# Designing a nanobody against toluene-4-monooxygenase system protein D

The target is toluene-4-monooxygenase system protein D from Actinomycetes.

Target sequence: MKNPVGPILRMGDEVEQVIAAIEDDNPDKEIEVVDRGAYVRVQGEDRVVLTEETLRRYLGSEFEIRSLETMMSSFAGRAITTSGAIVWERISARKAAAAGKGVRA

Starting nanobody sequence: EVQLVESGGRLVRTGGSLRLSCAASGSISGIDLMGWFRQAPGKEREVVALINIFNGAAWHADFVKGRFTISRDNAKNTVYLQMNSLKPEDTAVYYCAADDYVTLKLYWGQGTQVTVSS

Modelled complex:
Amino acid sequence: MKNPVGPILRMGDEVEQVIAAIEDDNPDKEIEVVDRGAYVRVQGEDRVVLTEETLRRYLGSEFEIRSLETMMSSFAGRAITTSGAIVWERISARKAAAAGKGVRA
Amino acid sequence: EVQLVESGGRLVRTGGSLRLSCAASGSISGIDLMGWFRQAPGKEREVVALINIFNGAAWHADFVKGRFTISRDNAKNTVYLQMNSLKPEDTAVYYCAADDYVTLKLYWGQGTQVTVSS
Repeated sequence: MKNPVGPILRMGDEVEQVIAAIEDDNPDKEIEVVDRGAYVRVQGEDRVVLTEETLRRYLGSEFEIRSLETMMSSFAGRAITTSGAIVWERISARKAAAAGKGVRA
Repeated sequence: EVQLVESGGRLVRTGGSLRLSCAASGSISGIDLMGWFRQAPGKEREVVALINIFNGAAWHADFVKGRFTISRDNAKNTVYLQMNSLKPEDTAVYYCAADDYVTLKLYWGQGTQVTVSS
């Protein structure tokens, strides 16, 4: 998989529903799910989107996307949060080199 | 391949402090997450703390919150676990782990023994 991006989620009651929501929001992508026991790595190529609308379909109409932060220990790529979605996307090679090894977000 | 070398485990008294170190070497450019796990005799290995190598975000398990702190020194490719207010139930072998987001390989150190006496 080139340019893997996506969240690292702590294991918990809601993790399967979050994974399903990610799969629904990225229907044309292979979403790779890697279970490490204590946490799950969820990744897609280049860009992965998760919308509050889809989360609410799985988790209830009162679910807020900021509650995802309590589940998300880390992520690959960079994360961009709006009022209605979170996007994980690739970091360009030039930006990664300029920021130095181990300082990208 | 990635090698992880833990150090710092020893015998300490209840209420004492230790600092564990884990130095990473090898093909580490894809390592985005490192952490500490522990295993007491007859128990399953459990996560203690995790740190994102790239942005420094840290997470700690509830049973160590306020007592243990994970940190990193990227110039040395090293993560640390500062352990304060140690209890006998913290007695375990402590393992460093590193997770590569590109290859999806999970690497483990050999472990360092921490023993907390009453």

All structures here are computed models, and the binding outcomes are predicted from them rather than measured.

## The face around the target's R36 and R41

With the starting nanobody as the template, what does D99E in CDR3 do?

Prediction: The modelled interaction gets weaker with D99E. The binder's D99 forms salt bridges with the target's R36 and R41, and both hydrogen bonds to and rests against Y39. Glutamate keeps all of this and adds packing against R41, so the contacts do not explain the loss. Its extra methylene may fit less comfortably.

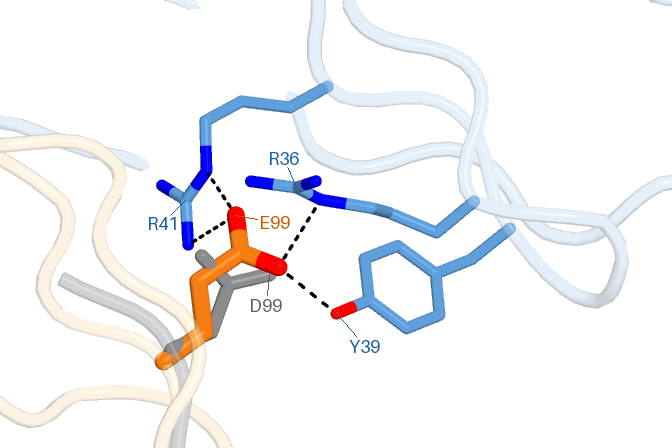
D99E is shown with the old side chain in gray, the new one in orange and the target's R36, Y39 and R41 in blue. Throughout, dashed lines are the polar contacts of just the one model drawn; the text counts only contacts that most of the models share.

How does S29Y/D32I in CDR1 fare?

Prediction: S29Y/D32I greatly reduces predicted binding. The binder's S29 has no stable partner, while D32 pairs with the target's R41. The new design cannot be placed reliably on the target. Losing that salt bridge is a plausible cause, but the tyrosine could also contribute.

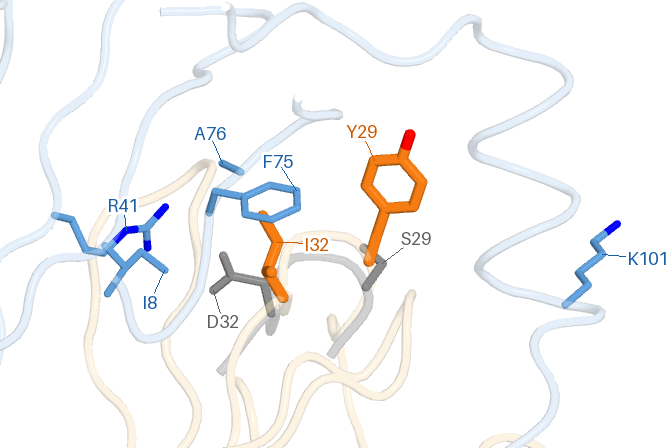
S29Y/D32I is shown with the target's I8, R41, F75, A76 and K101.

What follows from D99Q, which puts an amide in place of the acid?

Prediction: The modelled interaction becomes much weaker with D99Q, and no dependable binding arrangement emerges. Glutamine can still form hydrogen bonds, but it lacks the charge that pairs with the target's R36 and R41.

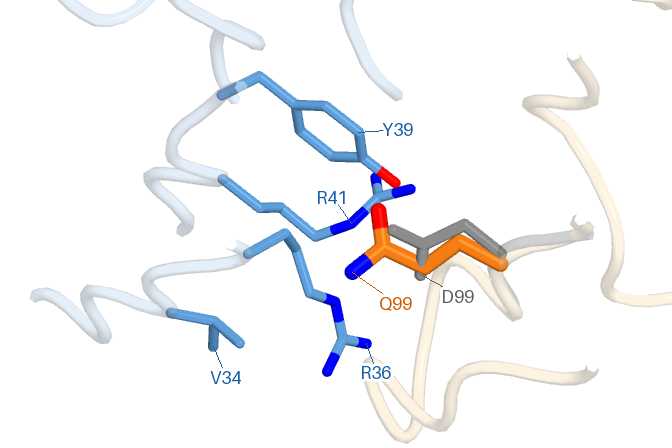
D99Q is overlaid on the template's pose beside the target's V34, R36, Y39 and R41.

What about a small side chain there, with D99A?

Prediction: D99A sharply reduces predicted binding, leaving the binder's placement uncertain. A methyl group can neither pair with the target's arginines nor hydrogen bond to its Y39.

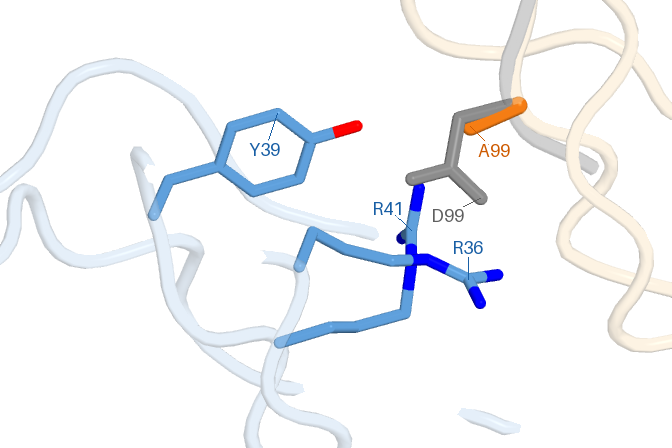
D99A is overlaid on the template's pose near the target's R36, Y39 and R41.

How does the flexible, nonpolar side chain of D99M compare?

Prediction: D99M also makes the modelled interaction far weaker, with no trustworthy complex. Methionine could in principle lie against the target's Y39, but nonpolar contact seems a poor substitute for the salt bridges.

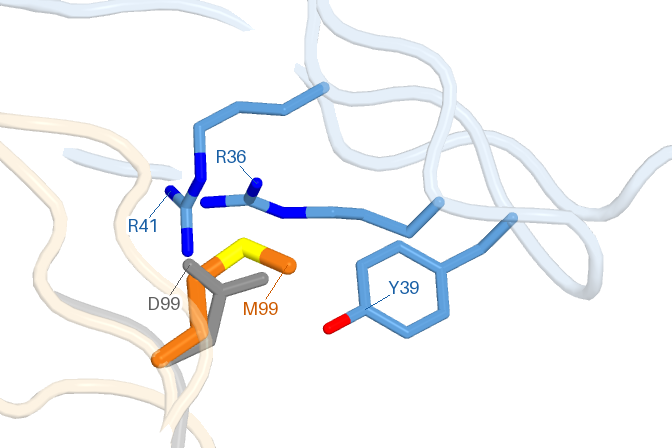
D99M is superimposed on the template's pose with the target's R36, Y39 and R41.

## The CDR2 edge and the surface around the target's Y39

What happens when I53V shortens a side chain in CDR2?

Prediction: I53V leaves predicted binding essentially unchanged. Neither residue makes a lasting contact with the target, which probably explains the indifference. The template keeps I53.

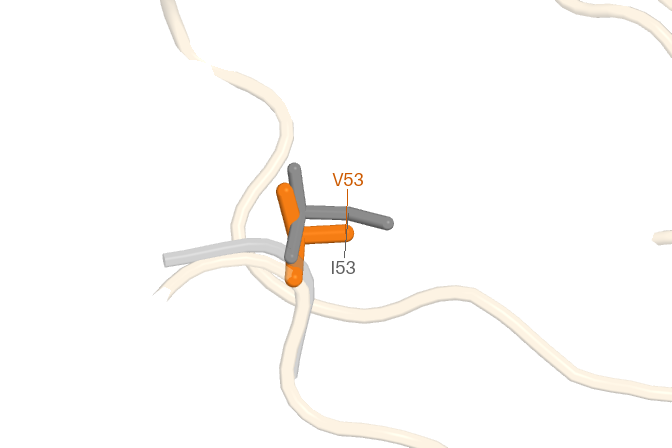
I53V is shown with no target residue near enough to draw.

What does D99G do?

Prediction: Predicted binding falls steeply with D99G, and the model finds no convincing fit. Glycine removes the side chain that engages the target's R36, Y39 and R41, and it may also loosen CDR3.

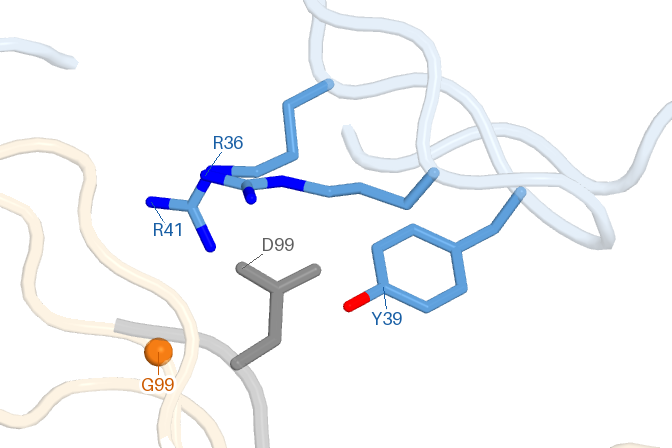
D99G is shown beside the target's R36, Y39 and R41.

How does an aromatic ring in CDR3, introduced by L104F, affect the design?

Prediction: L104F weakens the modelled interaction. Like leucine, phenylalanine lies against the target's E32 and V34 and uses its backbone to hydrogen bond to R36, but the binder shifts. Its N52 loses a hydrogen bond to the target's S74, and its D99 and Y101 lose packing against Y39 and A76, respectively. New hydrogen bonds from the binder's N55 and A57 apparently do not compensate. The larger ring may fit only by displacing the rest of the interface.

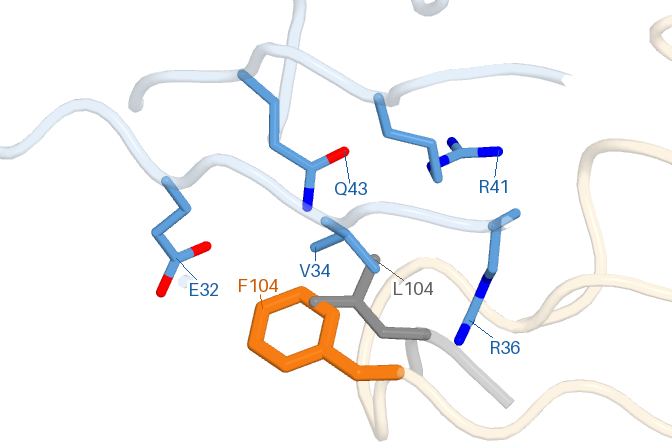
L104F is shown among the target's E32, V34, R36, R41 and Q43.

What comes of moving a side-chain branch with L50I in CDR2?

Prediction: Predicted binding stays about level with L50I. Both isomers sit against the target's Y39, suggesting that either shape serves, although the binder's D99 no longer packs against that ring. The template retains L50.

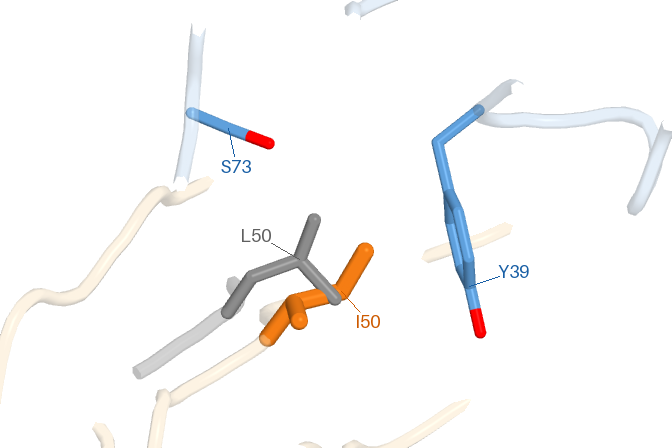
L50I is shown with the target's Y39 and S73.

How does the CDR3 pair L104W/L106E perform?

Prediction: L104W/L106E gives a much weaker modelled interaction and no reliable placement. In the template, L104 rests on the target's E32 and V34, and L106 on its R36. Tryptophan may be too bulky, and glutamate may sacrifice useful packing despite its complementary charge. The two effects cannot be separated here.

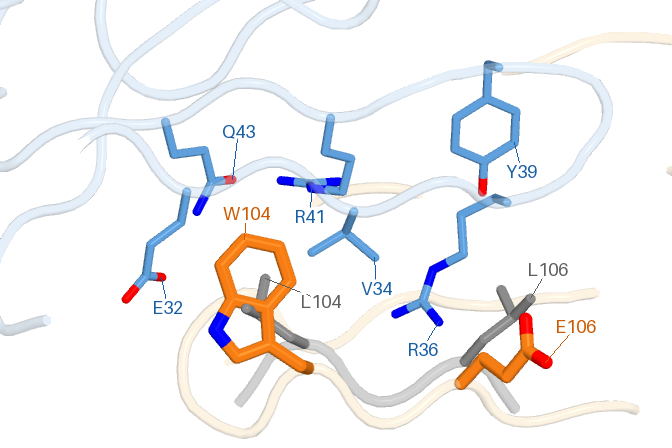
L104W/L106E is shown with target residues including E32, V34 and R36.

What is the effect of adding an acid to CDR1 with L33E?

Prediction: L33E strongly reduces predicted binding. The binder's L33 nestles against the target's I8 and Y39, whereas the glutamate design has no well-defined position. A charge is probably costly to bury on this hydrophobic patch, even with the target's R41 nearby.

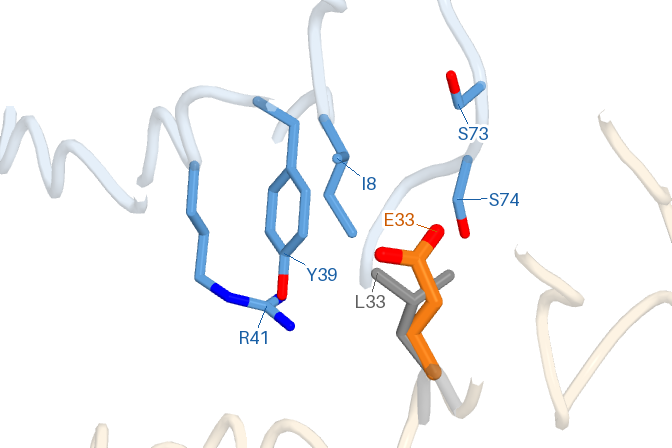
L33E is overlaid on the template's pose with the target's I8, Y39, R41, S73 and S74.

## The target's M72–F75 strand and its arginines

What does N55V in CDR2 do?

Prediction: N55V makes no appreciable difference to predicted binding. Asparagine only grazes the target's F75, R104 and A105, and valine finds no steady partner, so little seems to be at stake. The change is not kept.

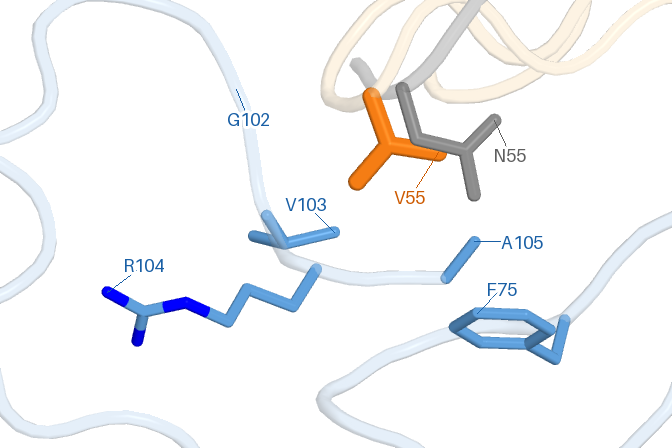
N55V is shown near the target's F75, V103, R104 and A105.

How does the design respond to a long, basic side chain in CDR2, with A57R?

Prediction: A57R improves predicted binding. Alanine makes no consistent contact, but arginine hydrogen bonds to the backbone of the target's M72 and lies against F75. Its length and polar tip appear to put an idle position to work. This design becomes the template.

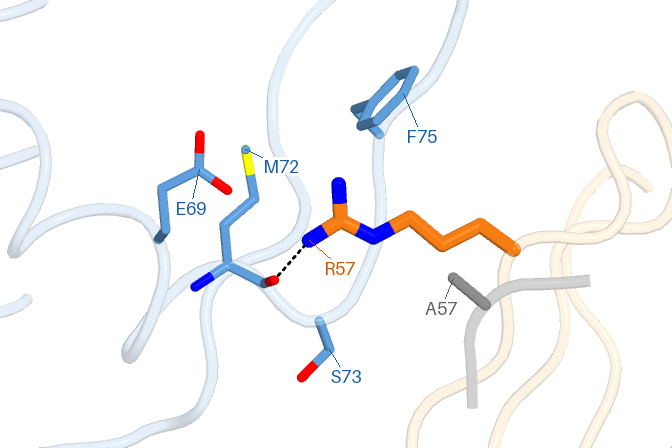
A57R is shown with the target's E69, M72, S73 and F75.

With the binder's R57 in place, what does D99E do?

Prediction: D99E again reduces predicted binding. The links to the target's R36, R41 and Y39 persist, and the binder's V102 gains contact with the target's P4, so the contacts offer no clear cause. The repeated result suggests that side-chain length matters as well as charge.

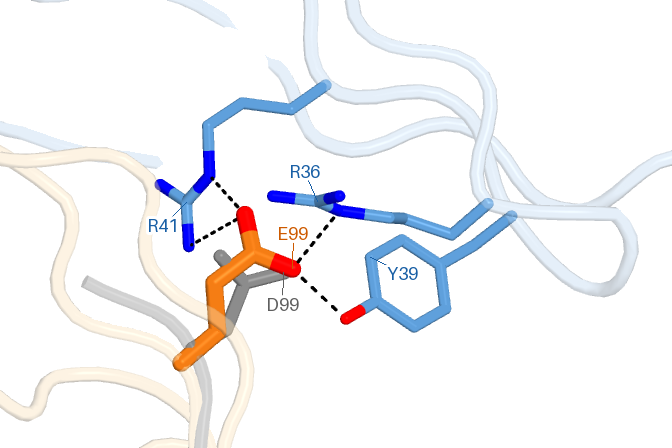
D99E is shown next to the target's R36, Y39 and R41.

What happens when D99F/L106D moves the acid along CDR3?

Prediction: The modelled interaction is far weaker with D99F/L106D, and its geometry is uncertain. Phenylalanine cannot form salt bridges with the target's R36 and R41, while aspartate replaces a leucine that leans on R36. Judging from the single changes, losing D99 could be enough, but the share due to L106D is unknown.

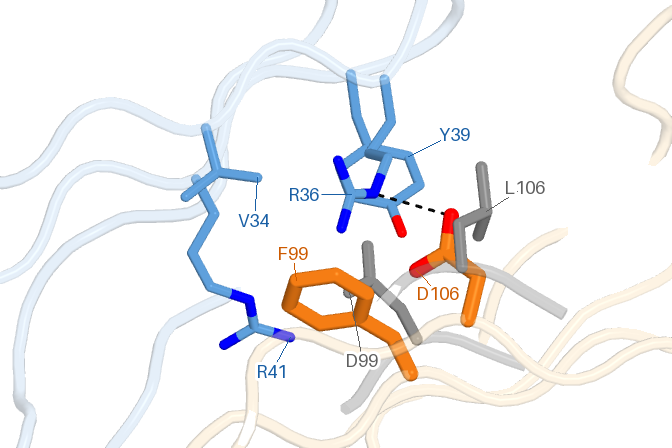
D99F/L106D is shown with the target's V34, R36, Y39 and R41.

How does D32W in CDR1 turn out?

Prediction: D32W lowers predicted binding by a large margin and yields no credible docking. It trades the salt bridge to the target's R41 for a bulky neutral ring. Together with S29Y/D32I, this suggests that the acid matters, though crowding may play a part.

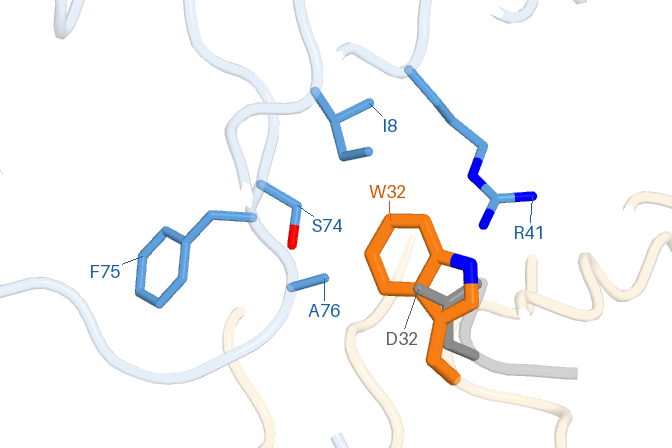
D32W is shown among the target's I8, R41, S74, F75 and A76.

What results from N55G/W59D in CDR2?

Prediction: The modelled interaction gets stronger with N55G/W59D. The binder's W59 rests against the target's R10 and S73. Aspartate forms a salt bridge with R10 and hydrogen bonds to S73 while staying packed against it. The binder's N55 only brushes the target's F75, and G55 has no stable contact. Nearby, the binder's R57 gains a hydrogen bond to the S73 backbone and loses its packing on F75.

The new charge pair is a likely contributor, but neither change is tested alone. Both pass into the template.

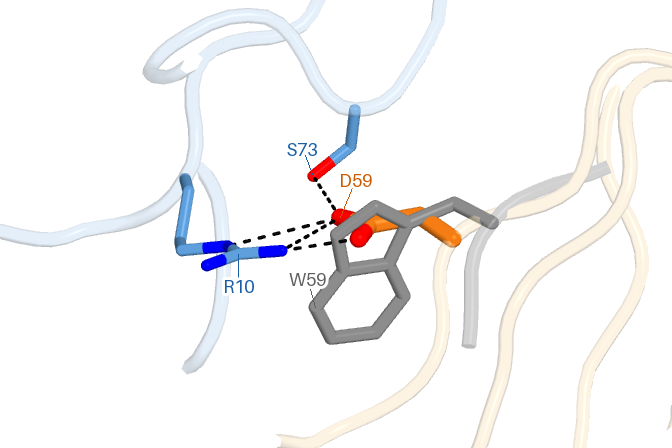
W59D is shown with the target's R10 and S73.

## CDR3 and the target's chain ends

What does the charge reversal K105D do?

Prediction: With K105D, predicted binding is about the same. Both residues merely skim the target's R36, so an acid near an arginine seems to offer little without a salt bridge. The binder's Y101 picks up contacts with the target's R104, to no evident benefit. The template keeps K105.

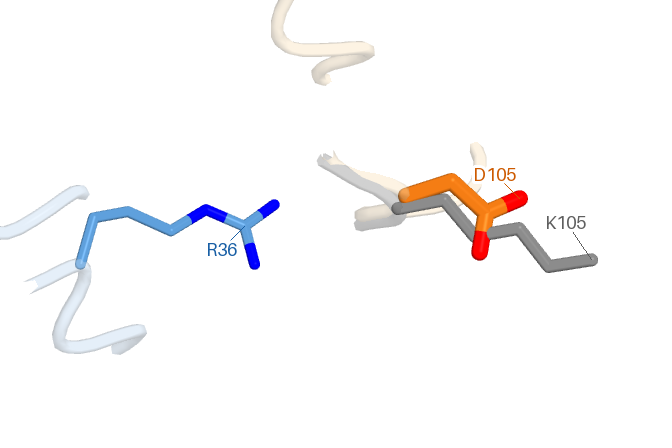
K105D is shown beside the target's R36.

How does Y101R in CDR3 compare with the template?

Prediction: Y101R improves predicted binding and is carried forward. Arginine preserves the packing against the target's P4 and the hydrogen bond from the binder's backbone to Q43, but gives up contact with A76. The gains appear in CDR2, where N52 now touches the target's terminal A105, and G55 and G56 form backbone-to-backbone hydrogen bonds with it. The benefit may therefore be indirect, arising from how the target's tail settles against the binder.

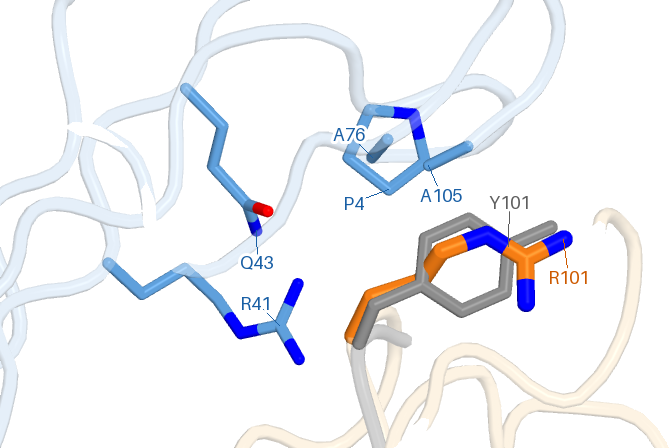
Y101R is shown with the target's P4, R41, Q43, A76 and A105.

## The interface as a whole

The best design carries N55G/A57R/W59D/Y101R. Its predicted binding is greatly improved over the starting nanobody's, and its interface is modelled with confidence.

Final sequence: EVQLVESGGRLVRTGGSLRLSCAASGSISGIDLMGWFRQAPGKEREVVALINIFGGRADHADFVKGRFTISRDNAKNTVYLQMNSLKPEDTAVYYCAADDRVTLKLYWGQGTQVTVSS

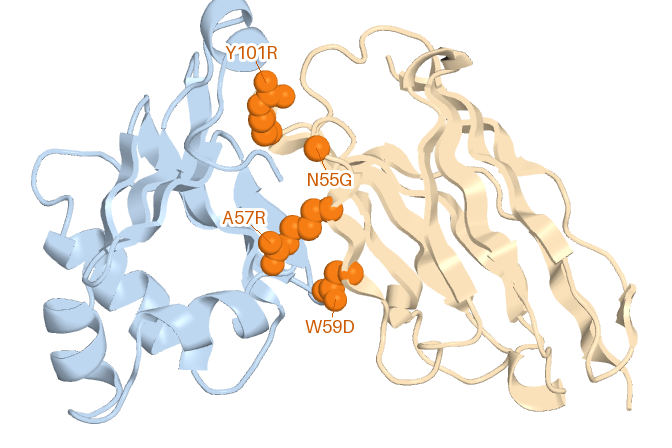
The final complex is shown with the target in pale blue, the binder in pale orange and the side chains that differ from the start as orange spheres.

The predictions favor acids that pair directly with the target's arginines. The clearest case is the binder's D99, facing R36 and R41: glutamate reduces predicted binding, and every neutral replacement tried reduces it greatly. The binder's D32 also pairs with R41, and its D59, introduced together with G55, pairs with R10.

Around these charges, the models favor medium-sized aliphatic side chains: the binder's L33 against the target's I8 and Y39, leucine or isoleucine at position 50 against Y39, and L104 against V34. They also favor arginine at binder positions 57 and 101. In the final complex, R57 forms a salt bridge with the target's E69, hydrogen bonds to the M72 and S73 backbone, and joins G55 and G56 in holding A105.

The predictions argue against removing the binder's acids at 32 or 99, putting an acid at 33, or placing an aromatic ring at 104. Changes that leave a side chain with little target contact, such as I53V, N55V and K105D, are expected to do little.